Side-chain substitutions in a nanobody against an Enterococcus protein

The binder covered a surface formed by several β-strands and a neighboring short helix and loop. Its target was an Enterococcus protein containing an Activator of Hsp90 ATPase homologue 1/2-like C-terminal domain. All structures and binding effects described here were computed rather than measured, and may be mistaken.

Target sequence: MTKIAVTVTHDFQLIPETIYQAWTQPEILKKWLFHDGELIQCDNHLEINGYFIFTDHRNGQDVQHIGHYLTLEKPNRLQFTWGVVDDLPASSLVTIDIQATPSGSQVTLIHQIDKQWETYVPQIKQSWAKMLQQIEDFIV

Starting nanobody, numbered sequentially along the chain: QVQLVESGGGLVQPRGSLRLSCAASGFTSSIKAMSWYRQAPGKEREMVSTINIGDGSTNYSDSVKGRFTISRDNAKNTVYLHMNSLKPEDTAVYYCNAYSDGGIPWGQGTQVTVSS

Predicted structure:
Amino acid sequence: MTKIAVTVTHDFQLIPETIYQAWTQPEILKKWLFHDGELIQCDNHLEINGYFIFTDHRNGQDVQHIGHYLTLEKPNRLQFTWGVVDDLPASSLVTIDIQATPSGSQVTLIHQIDKQWETYVPQIKQSWAKMLQQIEDFIV
Amino acid sequence: QVQLVESGGGLVQPRGSLRLSCAASGFTSSIKAMSWYRQAPGKEREMVSTINIGDGSTNYSDSVKGRFTISRDNAKNTVYLHMNSLKPEDTAVYYCNAYSDGGIPWGQGTQVTVSS
């Protein structure tokens, strides 16, 4: 089955470097990532093909998000695989493009998922839109 | 810790077949899934296939679906990539990784070259 793309765009009053750091530095990730829960594990090997493990704890349950970095072009581009351990072998690809604007930056997030997950596209899009808003709400 | 060793790469003619092996050692009881990735020169590492250790379910990239098969011998802690109908664009270093409690290690890779 082919991949399908979910695209979310968000305008920030934060410069590209700040957005890049929010996605890559554990102490900043802890402020915004999975804000409705608690980021209880933030293992981040920030290098090409380095892995990460981000564990979201909420309602007495842990969800381990995992992947590895494919592209690290500070401050304009991140690309990494993205999955949940309990859903393996399902895996996906996330690309984050960060472009400077006169008032800050524009982020375009593209999440490529397997077509078998198509029915979850609305929820995935809403979740990314919320998470991008949480960067602006909680890292300042 | 989990260690991974790939083997079985080599030179093969177009439309040929090859079987890659990835042997896992160490704390293998924590492995949840194992994957094959590949990386051609100047390109990013891309997923080829993944197998869930618990239920045996599999995933394949569109570029290999119908040509490649991932399988596991649980008794030997080994996964295989059975590659058929090989094409020059399959030329790459093939890497194994494992999703485990202690991390997501890579093997050192094995070269597959499909001649033109």

At the start, the binder's CDR2 lay against target Leu88 and Pro89, while CDR3 reached target Tyr51, Ile53, Ile66 and Leu88. Each variant was made from, and compared with, the best design so far.

1. With T50I, S57D and Y99S, the binder's predicted hold on the target loosened greatly. No reliable pose emerged. Binder Thr50 and Ser57 had rested on target Pro89, and Tyr99 on target Ile66 and Leu88. Putting a charge and a small polar group beside these nonpolar residues may have been costly. The variant was dropped.

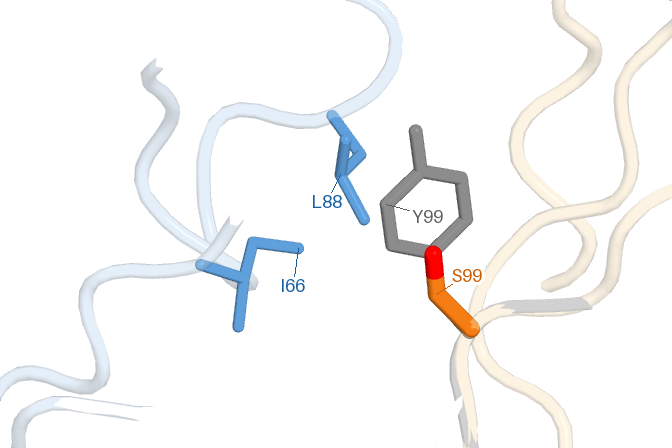
Y99S laid onto the earlier pose, with the old side chain gray, the new one orange, and target Ile66 and Leu88 blue. Here and below, any dashes link polar atoms that lie close in one sampled model; the description keeps to bonds found in a majority of the models.

2. Put simply, N52K and G103S made the binder stick less tightly in the model. Binder Lys52 kept asparagine's hydrogen bond to the target Leu88 backbone, and Ser103, like glycine, only grazed target Tyr51 and Ile53. Elsewhere, binder Ala33 left target Leu88, and hydrogen bonds to target Thr71 and Pro89 disappeared, perhaps explaining the decline. The pair was set aside.

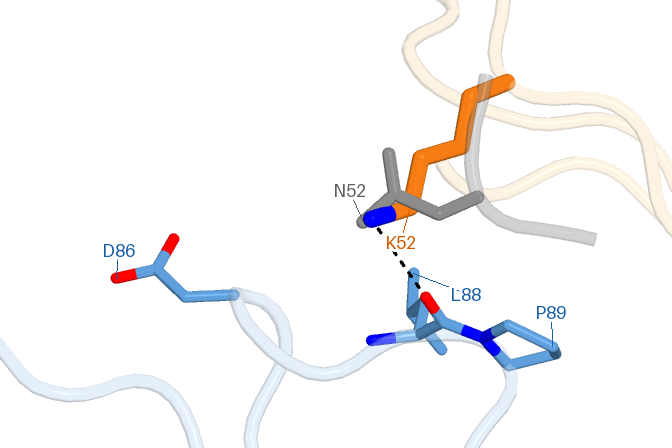
N52K beside target Asp86, Leu88 and Pro89.

3. Under N52Y and I104M, the predicted interface became much weaker. The binder could not be placed with confidence. Its Asn52 had bonded to the target Leu88 backbone, and Ile104 had nestled against target Tyr51, Ile53 and Ile66. A bulky ring or a flexible methionine may have fitted poorly, and neither was kept.

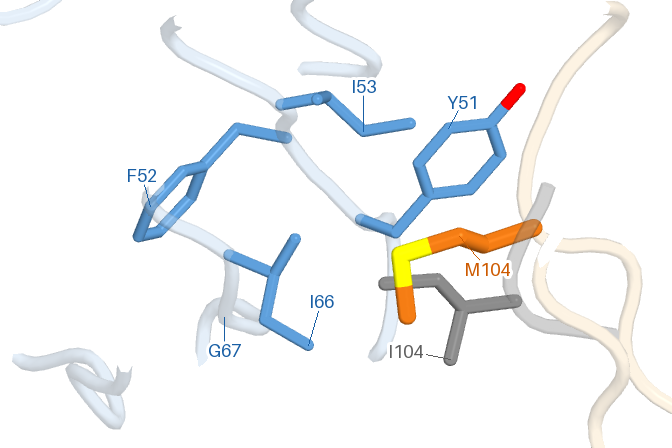
I104M near target Tyr51, Ile53 and Ile66.

4. For N52K, Y99V and G103S, the direction of predicted binding was upward. Binder Val99 retained tyrosine's contacts with target Ile66 and Leu88, while Ser103 still only brushed the strands. Lys52 now lay against target Leu88 and hydrogen-bonded to the Asp86 backbone. Only Y99V distinguished this variant from variant 2, so valine made the difference in this setting, possibly because its compact side chain let the binder settle differently. All three were carried forward.

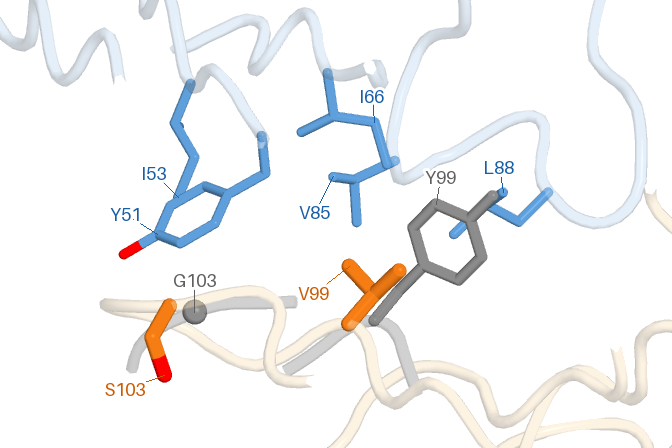
Y99V and G103S with target Tyr51, Ile53, Ile66 and Leu88.

5. According to the prediction, the S57A and T58I variant bound better than the best design so far. Binder Ala57 touched target Pro89 less than serine had, and position 58 stayed marginal. Binder Asn59 lost its hydrogen bond to Pro89, while the Gly102 backbone gained one to target Tyr51. These contacts did not clearly explain the gain. Both substitutions were retained.

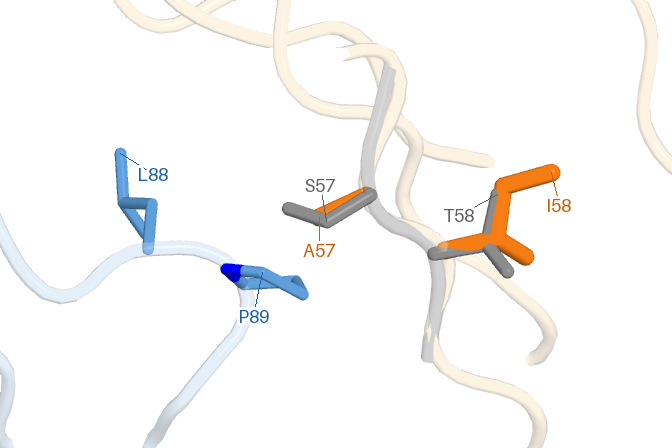
S57A and T58I near target Leu88 and Pro89.

6. With K52R, N59Y and S103T, the modelled hold loosened. Binder Arg52 bonded to the backbone of target Leu88 instead of Asp86, and Tyr59 stayed against target Pro89. Thr103 gained a hydrogen bond to target Tyr51 as Gly102 lost its own. Hydrogen bonds were thus exchanged rather than added, and the variant was discarded.

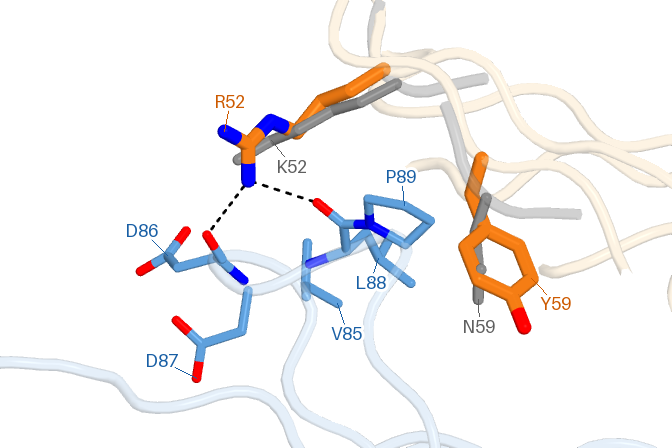
K52R and N59Y beside target Asp86, Leu88 and Pro89.

7. I58M, V99Y and S103F made the binder stick far less tightly in the prediction. Its pose became uncertain. Binder positions 58 and 103 had made only light contact, whereas Val99 had sat against target Ile66 and Leu88. Tyrosine had been accommodated there at the start, but two rings together may have crowded CDR3. None was kept.

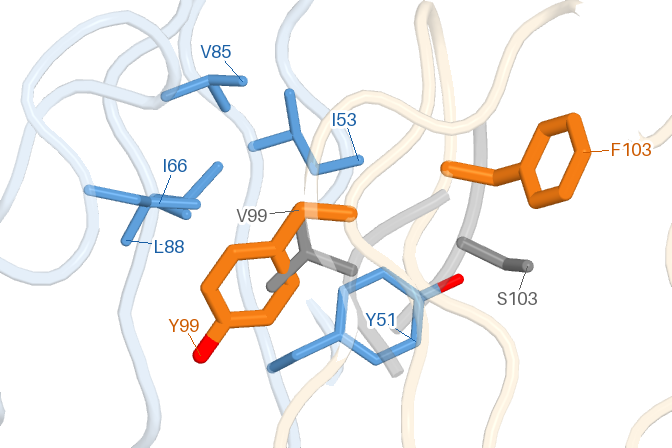
V99Y and S103F with target Tyr51, Ile53, Ile66 and Leu88.

8. Under G102Y, S103N and I104V, the computed interface weakened sharply. No dependable arrangement was found. Replacing binder Gly102 may have disturbed its backbone bond to target Tyr51, and valine offered less nonpolar surface than Ile104 to target Tyr51, Ile53 and Ile66. The effects could not be separated, and the variant was dropped.

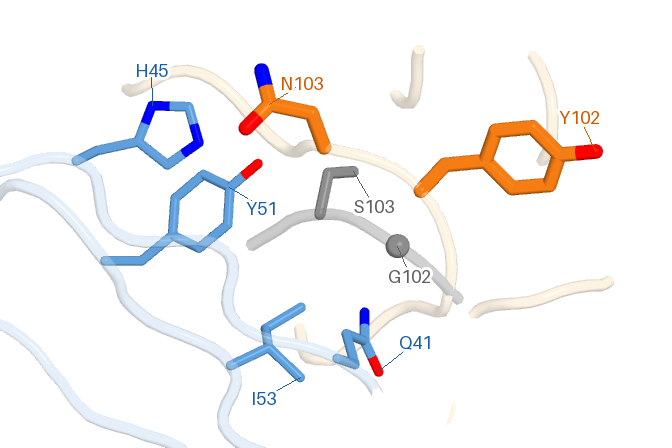
G102Y and S103N laid onto the earlier pose near target Gln41, Tyr51 and Ile53.

9. For K52L, N59M and G102S, predicted binding moved steeply downward. The model gave no trustworthy complex. Leucine lacked the amino group that let binder Lys52 donate a hydrogen bond to the target Asp86 backbone. However, the residues meeting target Pro89 and Tyr51 had changed too, leaving the cause open. All three were rejected.

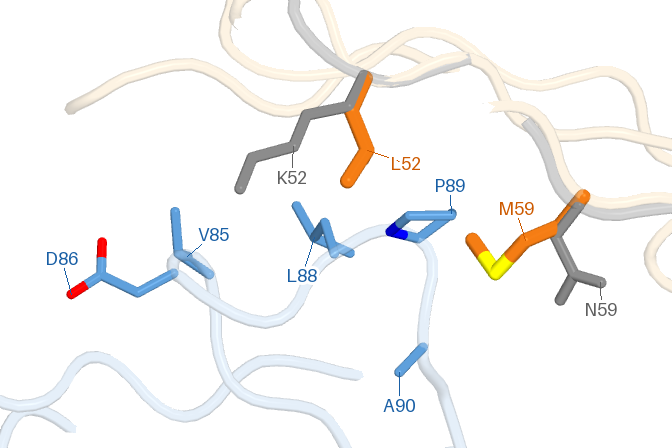
K52L and N59M laid onto the earlier pose beside target Asp86, Leu88 and Pro89.

10. The T50I, N97D and G102Y variant was predicted to bind far worse than the best design so far. Its placement was unresolved. Binder Thr50 had contacted target Pro89, Gly102 had bonded to target Tyr51, and Asn97 had no steady partner. T50I and G102Y had each appeared in an earlier setback, though never alone. The variant was not retained.

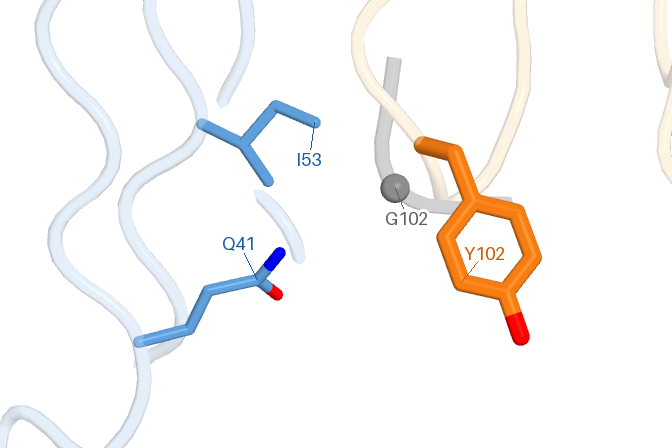
G102Y laid onto the earlier pose near target Gln41 and Ile53.

11. With A57K, N59Q and G102R, the predicted hold tightened. Binder Lys57 made fuller contact with target Pro89 than alanine had, plausibly through its methylene groups, and Gln59 remained against the same ring. Arg102 gave up glycine's hydrogen bond and skimmed target Gln41, Asp43, Tyr51 and Ile53, while the binder Asp101 backbone gained a bond to Gln41. A positive charge may have suited the vicinity of Asp43. The three were carried forward together.

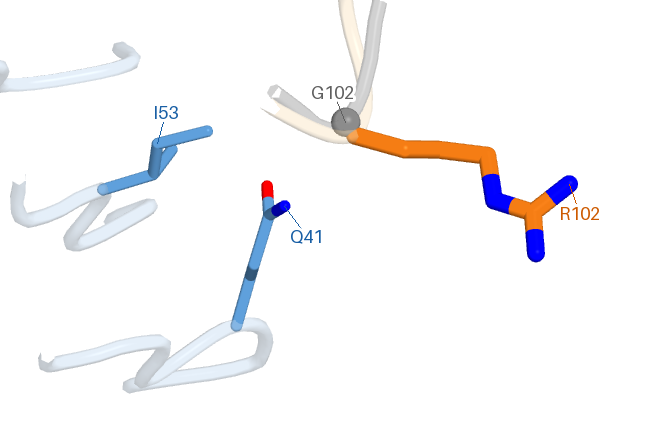
G102R beside target Gln41 and Ile53.

12. S100F, S103L and I104L made the modelled binder stick much less tightly. Binder Phe100 lost serine's faint contact with target Ile53, and Leu103 only grazed target Tyr51, against which Ser103 had by now settled. Leu104 kept isoleucine's partners, while Trp106 lost its packing against target Asn49. Even a new salt bridge from binder Arg102 to target Asp43 did not compensate, and the variant was dropped.

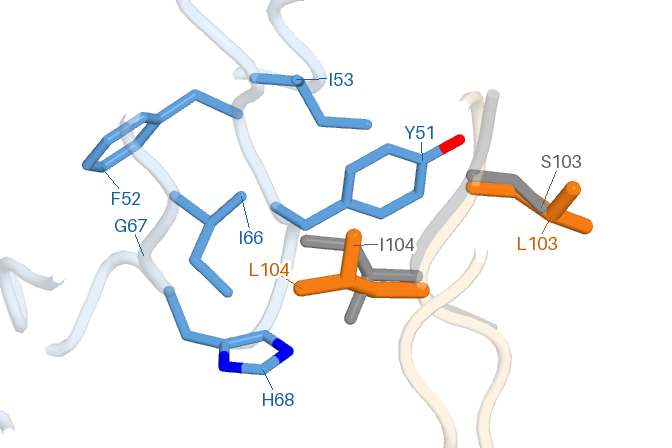
I104L and S103L with target Tyr51, Ile53 and Ile66.

13. Under Q59N and V99D, the predicted interface became far weaker. No convincing pose remained. Asparagine at binder position 59 had served beside target Pro89 in earlier designs, so suspicion fell on Asp99. Burying a carboxylate where valine had met target Ile66 and Leu88 would probably be unfavorable. Neither substitution was kept.

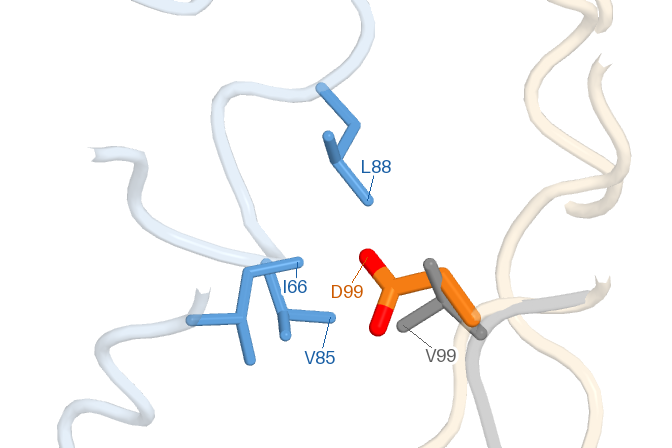
V99D laid onto the earlier pose near target Ile66, Val85 and Leu88.

14. For K52L and S100L, the computed trend in binding was strongly downward. The binder's position was again uncertain. Its Ser100 had scarcely reached target Ile53, whereas Lys52 had lain against target Asp86 and Leu88 and bonded to the Asp86 backbone. Losing lysine seemed the likelier cause, echoing variant 9. The pair was discarded.

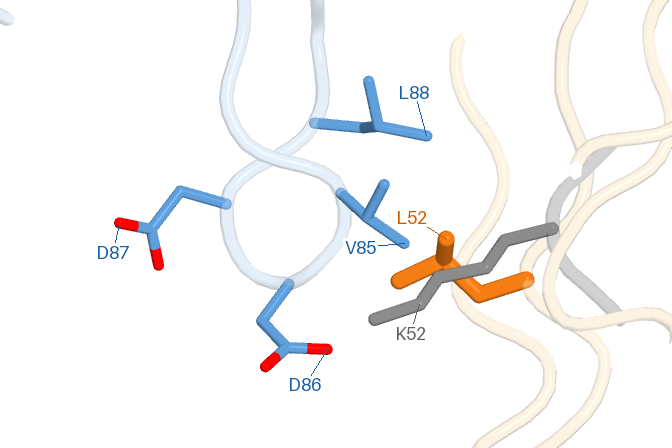
K52L beside target Val85, Asp86 and Leu88.

15. According to the prediction, the S100L, R102K and S103V variant bound about as well as the best design so far. Binder Leu100 and Lys102 kept their predecessors' light contacts, with lysine preserving the charge near target Asp43. Val103 touched target Tyr51 less than serine had. Tolerance of S100L here further implicated K52L in variant 14. The existing design stood.

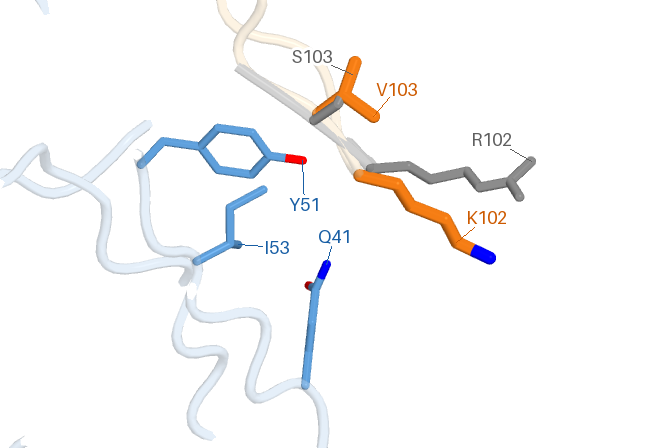
R102K and S103V near target Gln41, Tyr51 and Ile53.

16. With T50Y, I58D and V99A, the predicted hold loosened greatly. Binder Ala99 still met target Leu88 but no longer reached Ile66, and Asp58 lost isoleucine's slight contact with target Pro89. Tyr50 stayed against Pro89, but binder Lys57 and Gln59 came away, perhaps displaced by the larger ring. The variant was not kept.

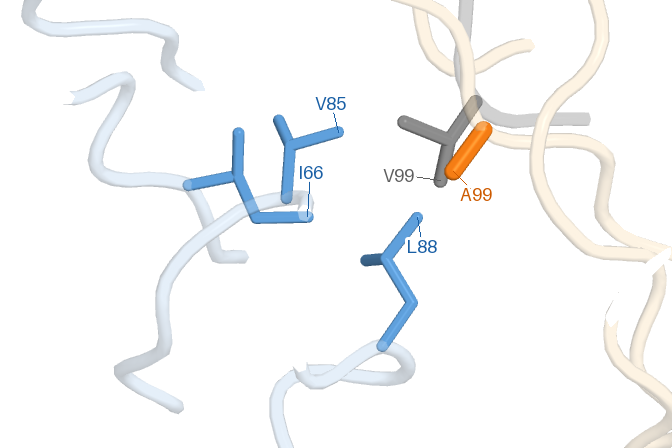
V99A with target Ile66, Val85 and Leu88.

Variant 11 was the best overall and was predicted to bind far better than the start, with a confidently modelled interface. It carried N52K, S57K, T58I, N59Q, Y99V, G102R and G103S.

Final sequence: QVQLVESGGGLVQPRGSLRLSCAASGFTSSIKAMSWYRQAPGKEREMVSTIKIGDGKIQYSDSVKGRFTISRDNAKNTVYLHMNSLKPEDTAVYYCNAVSDRSIPWGQGTQVTVSS

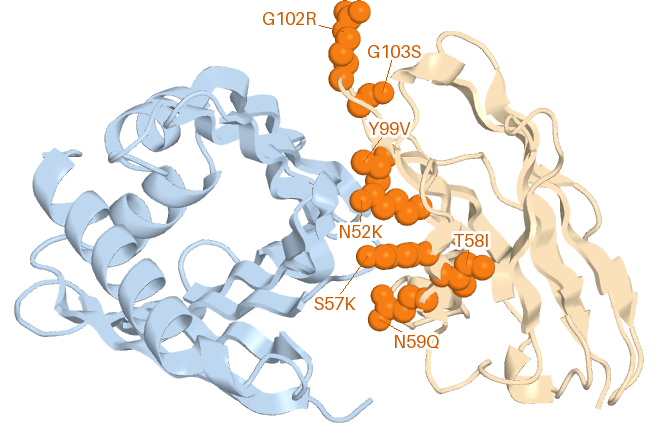
The final complex, with the target pale blue, the binder pale orange, and side chains that differ from the start as orange spheres.

The predictions favored compact, branched nonpolar side chains over the target's hydrophobic patch: binder Val99 against Ile66 and Leu88, and binder Ile104 against Tyr51, Ile53 and Ile66. Alongside Val99, they favored Lys52 reaching the target Asp86 backbone, with Thr50, Lys57 and Gln59 gathered around target Pro89. Binder position 102 accepted arginine or lysine near target Asp43, and serine suited position 103 beside target Tyr51. Framework Tyr37, Arg45 and Trp106, never varied, covered target Asn49 and His68.

The predictions argued against a charged or very small residue at binder position 99, leucine at 52, larger hydrophobic residues at 50, aromatic rings at 102 or 103, and replacement of Ile104. Because substitutions were always made in groups, most of these preferences remained inferences.